Minibinder variants against an Lrp/AsnC family transcriptional regulator

The target was an Lrp/AsnC family transcriptional regulator from Desulfobacterales.

Target sequence: MRKNTVSKEKLDKVDCNLIRLLQKDGRMPNTGLANELGVSEYTVRNRLKRLIDDGIIRIVAVASPIDLGFEIAGNLKIRIDIKKTYDVLENLKKIDSLIWVALTTGGTDVDADFIVRSLKEFQDLIFKKISKIDGILSTETSLLVDLVKDKNDWGTAWD

Starting binder sequence: MSEAELEVARLGAALGRNRPKNKEELEKQLAEIQKRPDAKFGLRIAKIMVAGNIRFEDVDQAQEFVKEIQKLIDALQ

Predicted structure:
Amino acid sequence: MRKNTVSKEKLDKVDCNLIRLLQKDGRMPNTGLANELGVSEYTVRNRLKRLIDDGIIRIVAVASPIDLGFEIAGNLKIRIDIKKTYDVLENLKKIDSLIWVALTTGGTDVDADFIVRSLKEFQDLIFKKISKIDGILSTETSLLVDLVKDKNDWGTAWD
Amino acid sequence: MSEAELEVARLGAALGRNRPKNKEELEKQLAEIQKRPDAKFGLRIAKIMVAGNIRFEDVDQAQEFVKEIQKLIDALQ
């Protein structure tokens, strides 16, 4: 389920500053990063490669689903038979309209964000996909009404 | 989203928190939505909430409720 993260070395100050700069501008060239950090381009290239290869960061475009034509977005809180947790999570991972899936604690067991193009797609998500997964007991749905804050440049805990 | 849409969306969303136990309760809650401007929007929200807030021993009932809500939506246009 979880990717094997090989490196257990603590991110150093150069790594953290690199991450912070790229969180603000993922297209900043290596020369600009090197200049900002006071290190060589070689250092930037090697650190960036390691951060990406180890899965610590990904450089991608970010957009709101609503701006991209997904009419309905929201969250499912899911209760499951705990004896079937692994199988449930593996089946949930396969559902493309679930863009985020997490095992949680609290009042429900699994939390998933969804985006769909229509009410029909939402009905199919629930009745044709989720309800067919052995081990799911119930769902609770919250709809995204207004995206008030969507911050992606939050640095690291060691800044 | 307009103020009128938010008000009727809240009525539709209430079917998630106060899920109707039978058709009589469903119809009562839907009637409150039907009184509002933008009733179709509220009914769409209600449909999502009925489908998305279920115990899975109740899937058949949820599908019947969704069909009932869809009849009301179709009747508006």
């Amino acid at each position: 389920m979880r990717k094997n993260t090989v490196s257990k070395e603590k991110l150093d100050k150069v790594d953290c500053n690199l991450i912070r700069l790229l969180q603000k501008d993922g297209r900043m060239p290596n020369t600009g990063l090197a200049n900002e950090l006071g290190v060589s381009e070689y250092t930037v290239r090697n650190r960036l490669k390691r951060l990406i290869d180890d899965g610590i960061i990904r450089i991608v475009a970010v957009a709101s689903p609503i701006d991209l034509g997904f009419e309905i977005a929201g969250n499912l809180k899911i209760r499951i038979d705990i004896k079937k947790t692994y199988d449930v999570l593996e089946n949930l991972k396969k559902i493309d309209s679930l863009i985020w899936v997490a095992l949680t604690t609290g009042g429900t067991d699994v939390d998933a964000d969804f985006i769909v193009r229509s009410l029909k797609e939402f009905q199919d998500l629930i009745f044709k996909k989720i309800s067919k997964i052995d081990g799911i007991l119930s769902t609770e749905t919250s709809l995204l009404v207004d995206l008030v804050k969507d911050k992606n440049d939050w640095g690291t805990a060691w800044d | 989203m307009s103020e009128a849409e938010l008000e009727v969306a809240r009525l539709g969303a209430a079917l998630g928190r106060n899920r109707p136990k039978n058709k009589e309760e469903l119809e009562k809650q839907l009637a409150e939505i039907q009184k509002r401007p933008d009733a179709k929007f509220g009914l769409r929200i209600a449909k999502i909430m009925v489908a998305g807030n279920i115990r899975f021993e109740d899937v058949d009932q949820a599908q019947e409720f969704v069909k009932e809500i869809q009849k009301l939506i179709d009747a508006l246009q």

All structures and binding outcomes here came from computational predictions, and none was measured.

1. Q63E placed an acid in the binder's helix 4, where Q63 lay against target F127. The calculation showed no real preference, and the starting design remained the current lead. E63 kept the contact, probably because the two side chains have nearly the same shape.

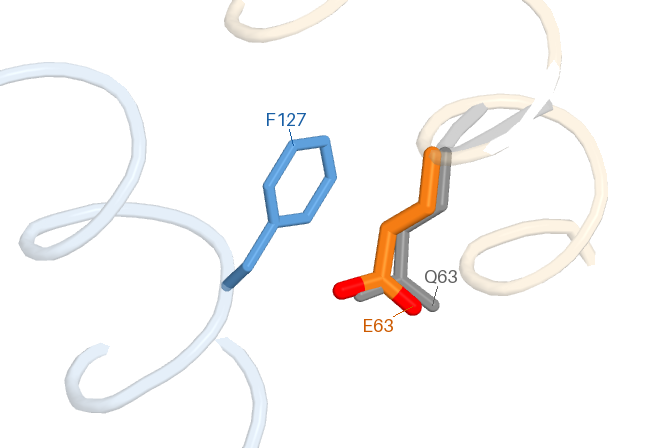
Q63E beside target F127, with the old side chain gray, the new one orange and target residues blue. The close-ups each come from a single predicted structure, whose polar contacts are dashed; the discussion ignores those that don't recur across predictions.

2. G52M added a side chain in helix 3, where the glycine backbone hydrogen-bonded to target strand residues T139 and T141. The substitution was predicted to destabilize the complex. No reliable binding pose emerged, suggesting that such a close backbone approach left no room for methionine.

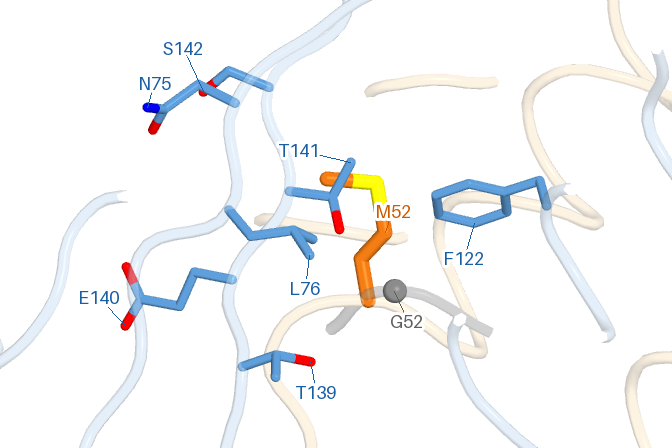
G52M laid onto the earlier design's pose, with target residues including F122, T139 and T141.

3. N53Q lengthened a binder loop residue that touched target E140 and hydrogen-bonded to the backbone of T141. The calculation disfavored it and could not place the binder with confidence. One extra methylene may have carried the amide beyond its partner.

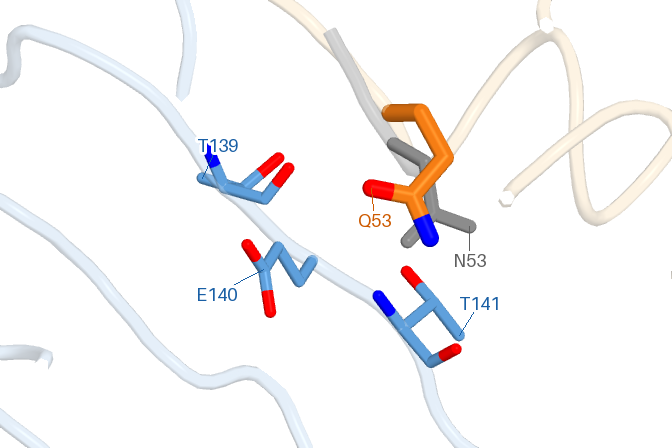
N53Q with target T139, E140 and T141.

4. V59A shortened a helix 4 side chain that rested on target F127. Destabilization was predicted, and the binding pose became uncertain. Alanine presumably covered too little of the aromatic ring.

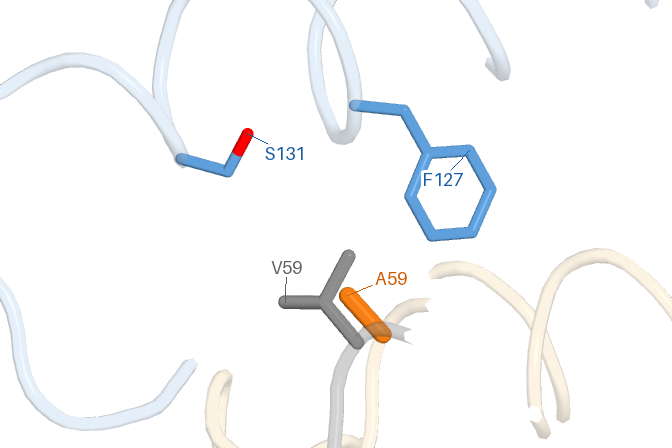
V59A with target F127 and S131.

5. K47F replaced a helix 3 lysine that touched and hydrogen-bonded to target Q123. This variant was strongly favored by the calculation and became the current lead. F47 lost the hydrogen bond but lay across both L119 and Q123, while binder M49 shifted from target L143 to T141. Covering the leucine with a nonpolar ring probably outweighed the lost polar bond.

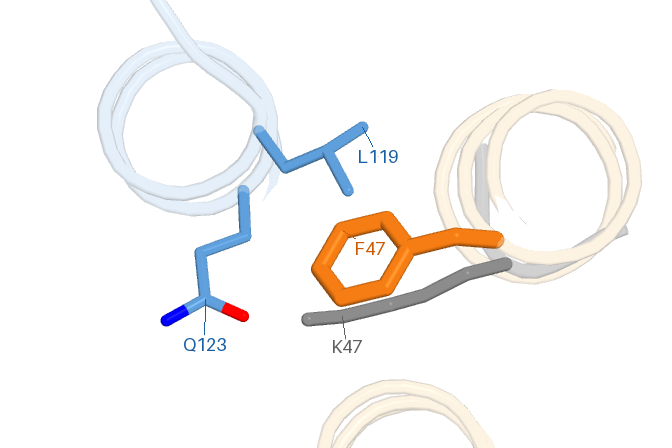
K47F with target L119 and Q123.

6. G52Q put a polar side chain on the helix 3 glycine, whose backbone still bonded to target T139 and T141. It was predicted to destabilize the complex severely, and no dependable pose was found. Since methionine had also been disfavored, the likely obstacle was bulk rather than polarity.

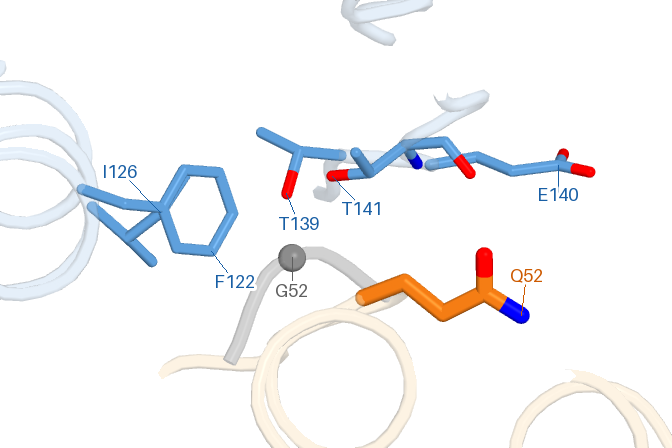
G52Q with target F122, I126 and T139 through T141.

7. I54F enlarged a loop residue that was joined to target T139 by a hydrogen bond between backbones. Predicted stability was about the same, so the K47F lead stood. F54 kept that bond and reached target I126, and binder N53 gained contact with T141. The position seemed to contribute mainly through its backbone.

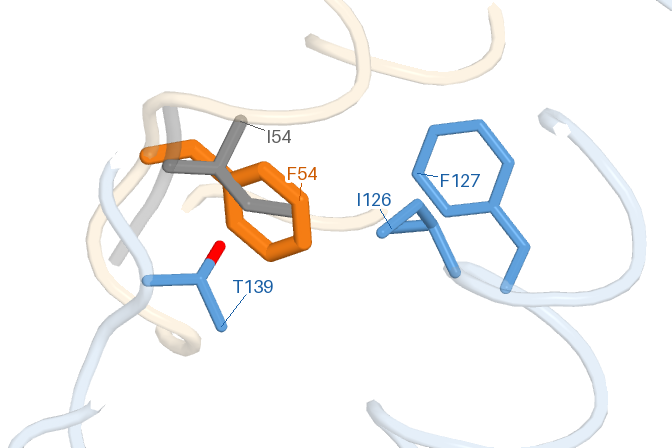
I54F with target I126, F127 and T139.

8. F47L exchanged the helix 3 ring lying over target L119 and Q123 for a smaller aliphatic group. The calculation was essentially indifferent, and F47 stayed. L47 touched both residues, while target Q123 gained a contact with binder V66 and a hydrogen bond with binder Q70. Leucine apparently supplied enough nonpolar surface in this background.

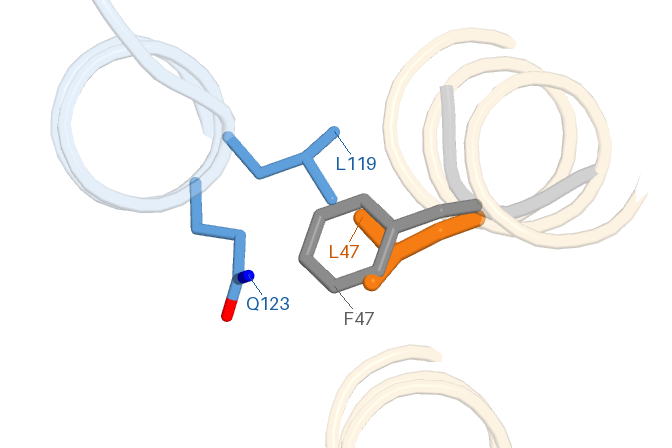
F47L with target L119 and Q123.

9. A51M extended a small helix 3 residue that sat against target F122 and F127. The variant was disfavored by the calculation. M51 kept both contacts and added Q123 and I126, but its length may have crowded a space that alanine already filled.

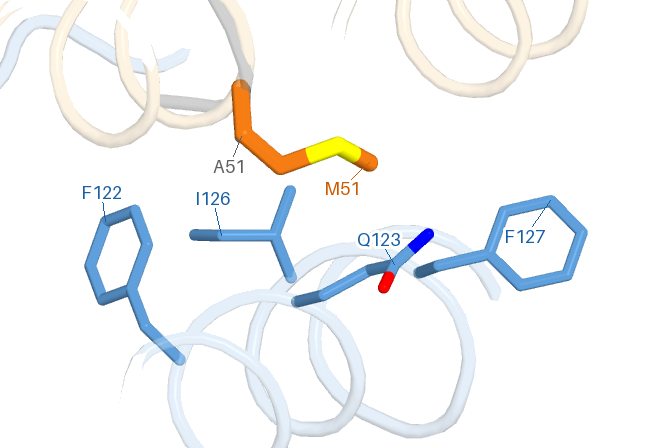
A51M with target F122, Q123, I126 and F127.

10. A62W introduced a large ring in helix 4, where alanine touched target F127. Little change in stability was predicted, and the current lead was retained. W62 still met F127, while binder I54 gained contact with F127 and binder V66 with Q123. There appeared to be room for bulk here, but no reward for it.

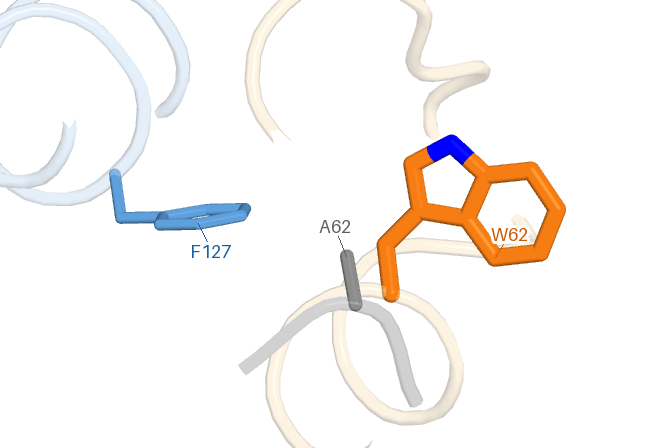
A62W with target F127.

11. A51L put a branched side chain in place of the helix 3 alanine next to target F122 and F127. The calculation strongly disfavored it. L51 touched the same four target residues as M51 had. Binder M49 and N53 gained contacts with target L143 and T141, respectively, but binder V66 lost F127. Leucine, being less flexible than methionine, probably fitted the tight space even less easily.

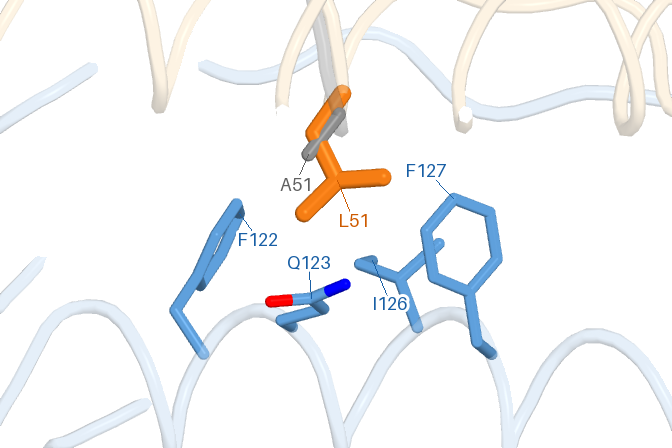
A51L with target F122, Q123, I126 and F127.

12. R44E reversed the charge of a helix 3 residue that formed a salt bridge with target E71 and leaned on L119. The substitution was predicted to stabilize the complex and joined K47F in the current lead. E44 kept the L119 contact and lost the salt bridge. The contacts did not explain the gain, though the ion pair was evidently dispensable in the model.

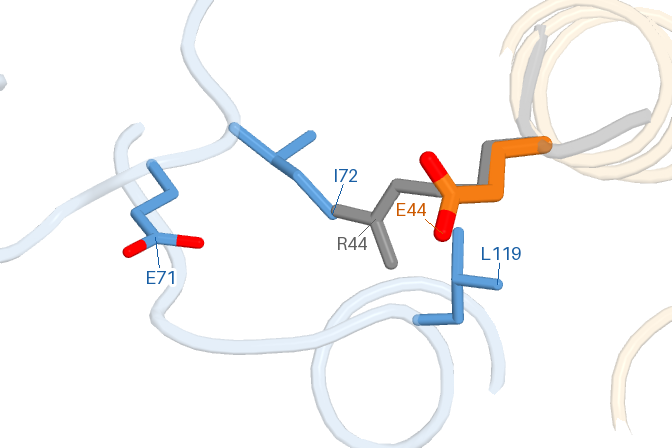
R44E with target E71, I72 and L119.

13. F47L was tried again, now alongside E44, with F47 still covering target L119 and Q123. This time it was predicted to destabilize the complex. L47 met the same two residues, and binder V66 and Q70 again engaged target Q123. These contacts matched those in variant 8, leaving the difference unexplained, but leucine's adequacy seemed to depend on the background.

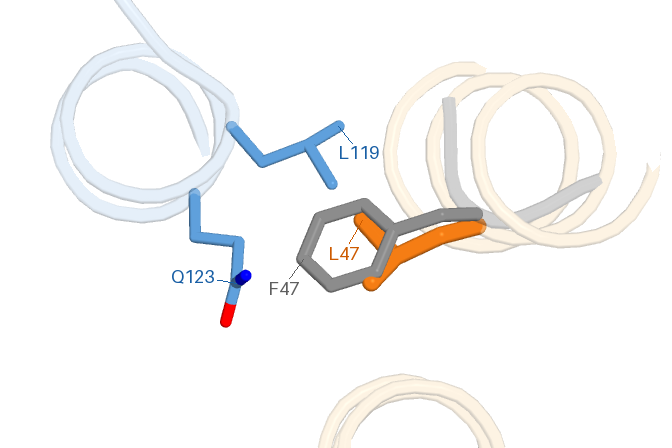
F47L in the E44 background, with target L119 and Q123.

14. R55V replaced a loop arginine that lay along target S138. The calculation disfavored the change. V55 only grazed target L137 and S138, so reduced contact with the strand may have been the cost in this background.

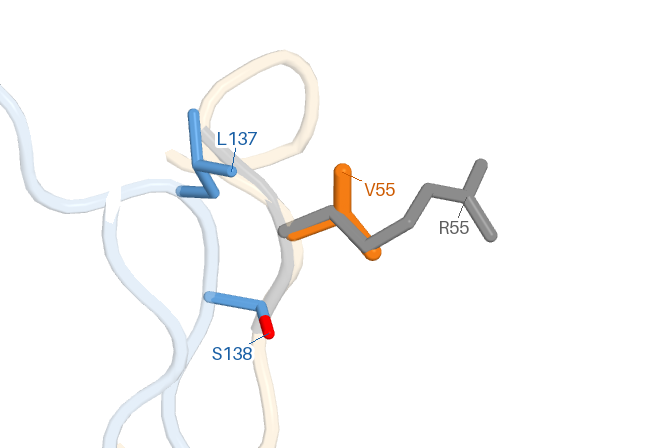
R55V with target L137 and S138.

15. F56K swapped an aromatic residue in helix 4 for a charged one. In the starting design F56 had touched target I130, S131, I136, L137 and T139, but in the current lead it made only a backbone hydrogen bond with L137. The variant was favored by the calculation and became the new lead. K56 preserved that bond and added no contacts. The reason was unclear, although lysine may suit a position where the ring no longer nestled against the target.

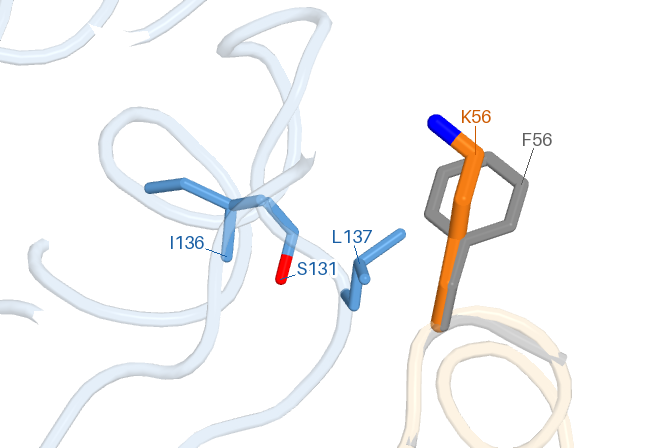
F56K with target S131, I136 and L137.

16. R55V was repeated beside the new K56, again removing the loop arginine that touched target S138. Predicted stability barely moved, and R55 was kept. V55 now held the S138 contact, and binder V59 settled against target F127 and S131, while binder G52 lost its backbone-to-backbone bond with T141. These gains and losses may have roughly cancelled.

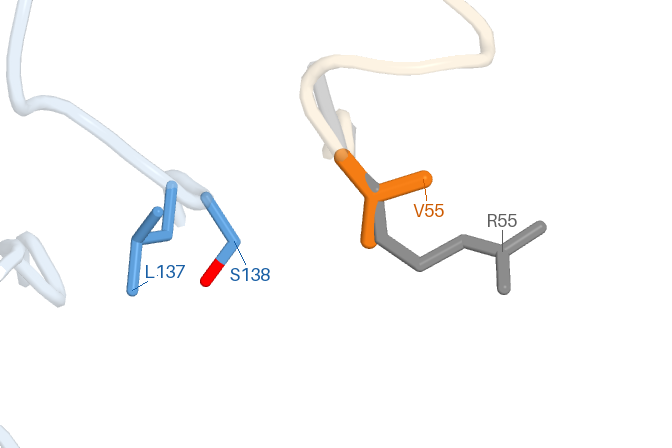
R55V in the K56 background, with target L137 and S138.

17. V59N made a helix 4 residue polar, where valine only brushed target F127 and S131. The calculation predicted a less stable complex, and the current lead stood. N59 hydrogen-bonded to S131, which apparently did not make up for losing nonpolar surface near F127. That reading also fitted the result for V59A.

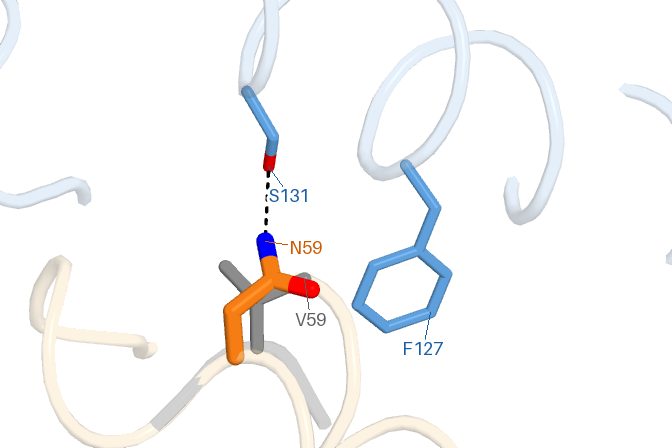
V59N with target F127 and S131.

The best design carried K47F, R44E and F56K. It was strongly favored over the starting design by the calculation, and its interface was predicted with confidence.

Final binder sequence: MSEAELEVARLGAALGRNRPKNKEELEKQLAEIQKRPDAKFGLEIAFIMVAGNIRKEDVDQAQEFVKEIQKLIDALQ

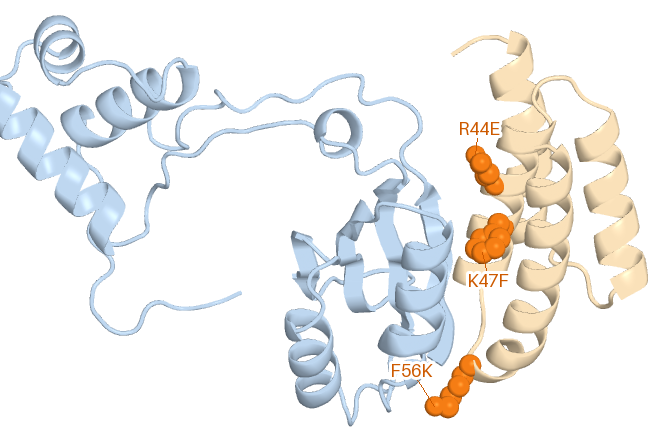
The final complex, with the target pale blue, the binder pale orange and side chains that differ from the start as orange spheres.

Taken together, the predictions favored a binder that combined nonpolar cover of the target's helical residues L119, F122 and F127 with hydrogen bonds along its L137 to T141 strand. Binder position 47 did best with a hydrophobic side chain over target L119 and Q123, phenylalanine more consistently than leucine. Binder I45 and I48 contacted target L143, with I48 also reaching I72, L119 and F122, though neither was varied. Near target F127, valine was preferred at binder position 59, while positions 62 and 63 tolerated the substitutions tried.

Along the strand, the predictions favored glycine at binder position 52 and asparagine at 53, with 54 and 56 bonding through their backbones. Lysine was preferred to phenylalanine at 56, and glutamate to arginine at 44, for reasons the contacts left open. Arginine was the safer choice at 55. The changes to avoid were added bulk at A51 or G52, a longer amide at N53, and a smaller or polar residue at V59.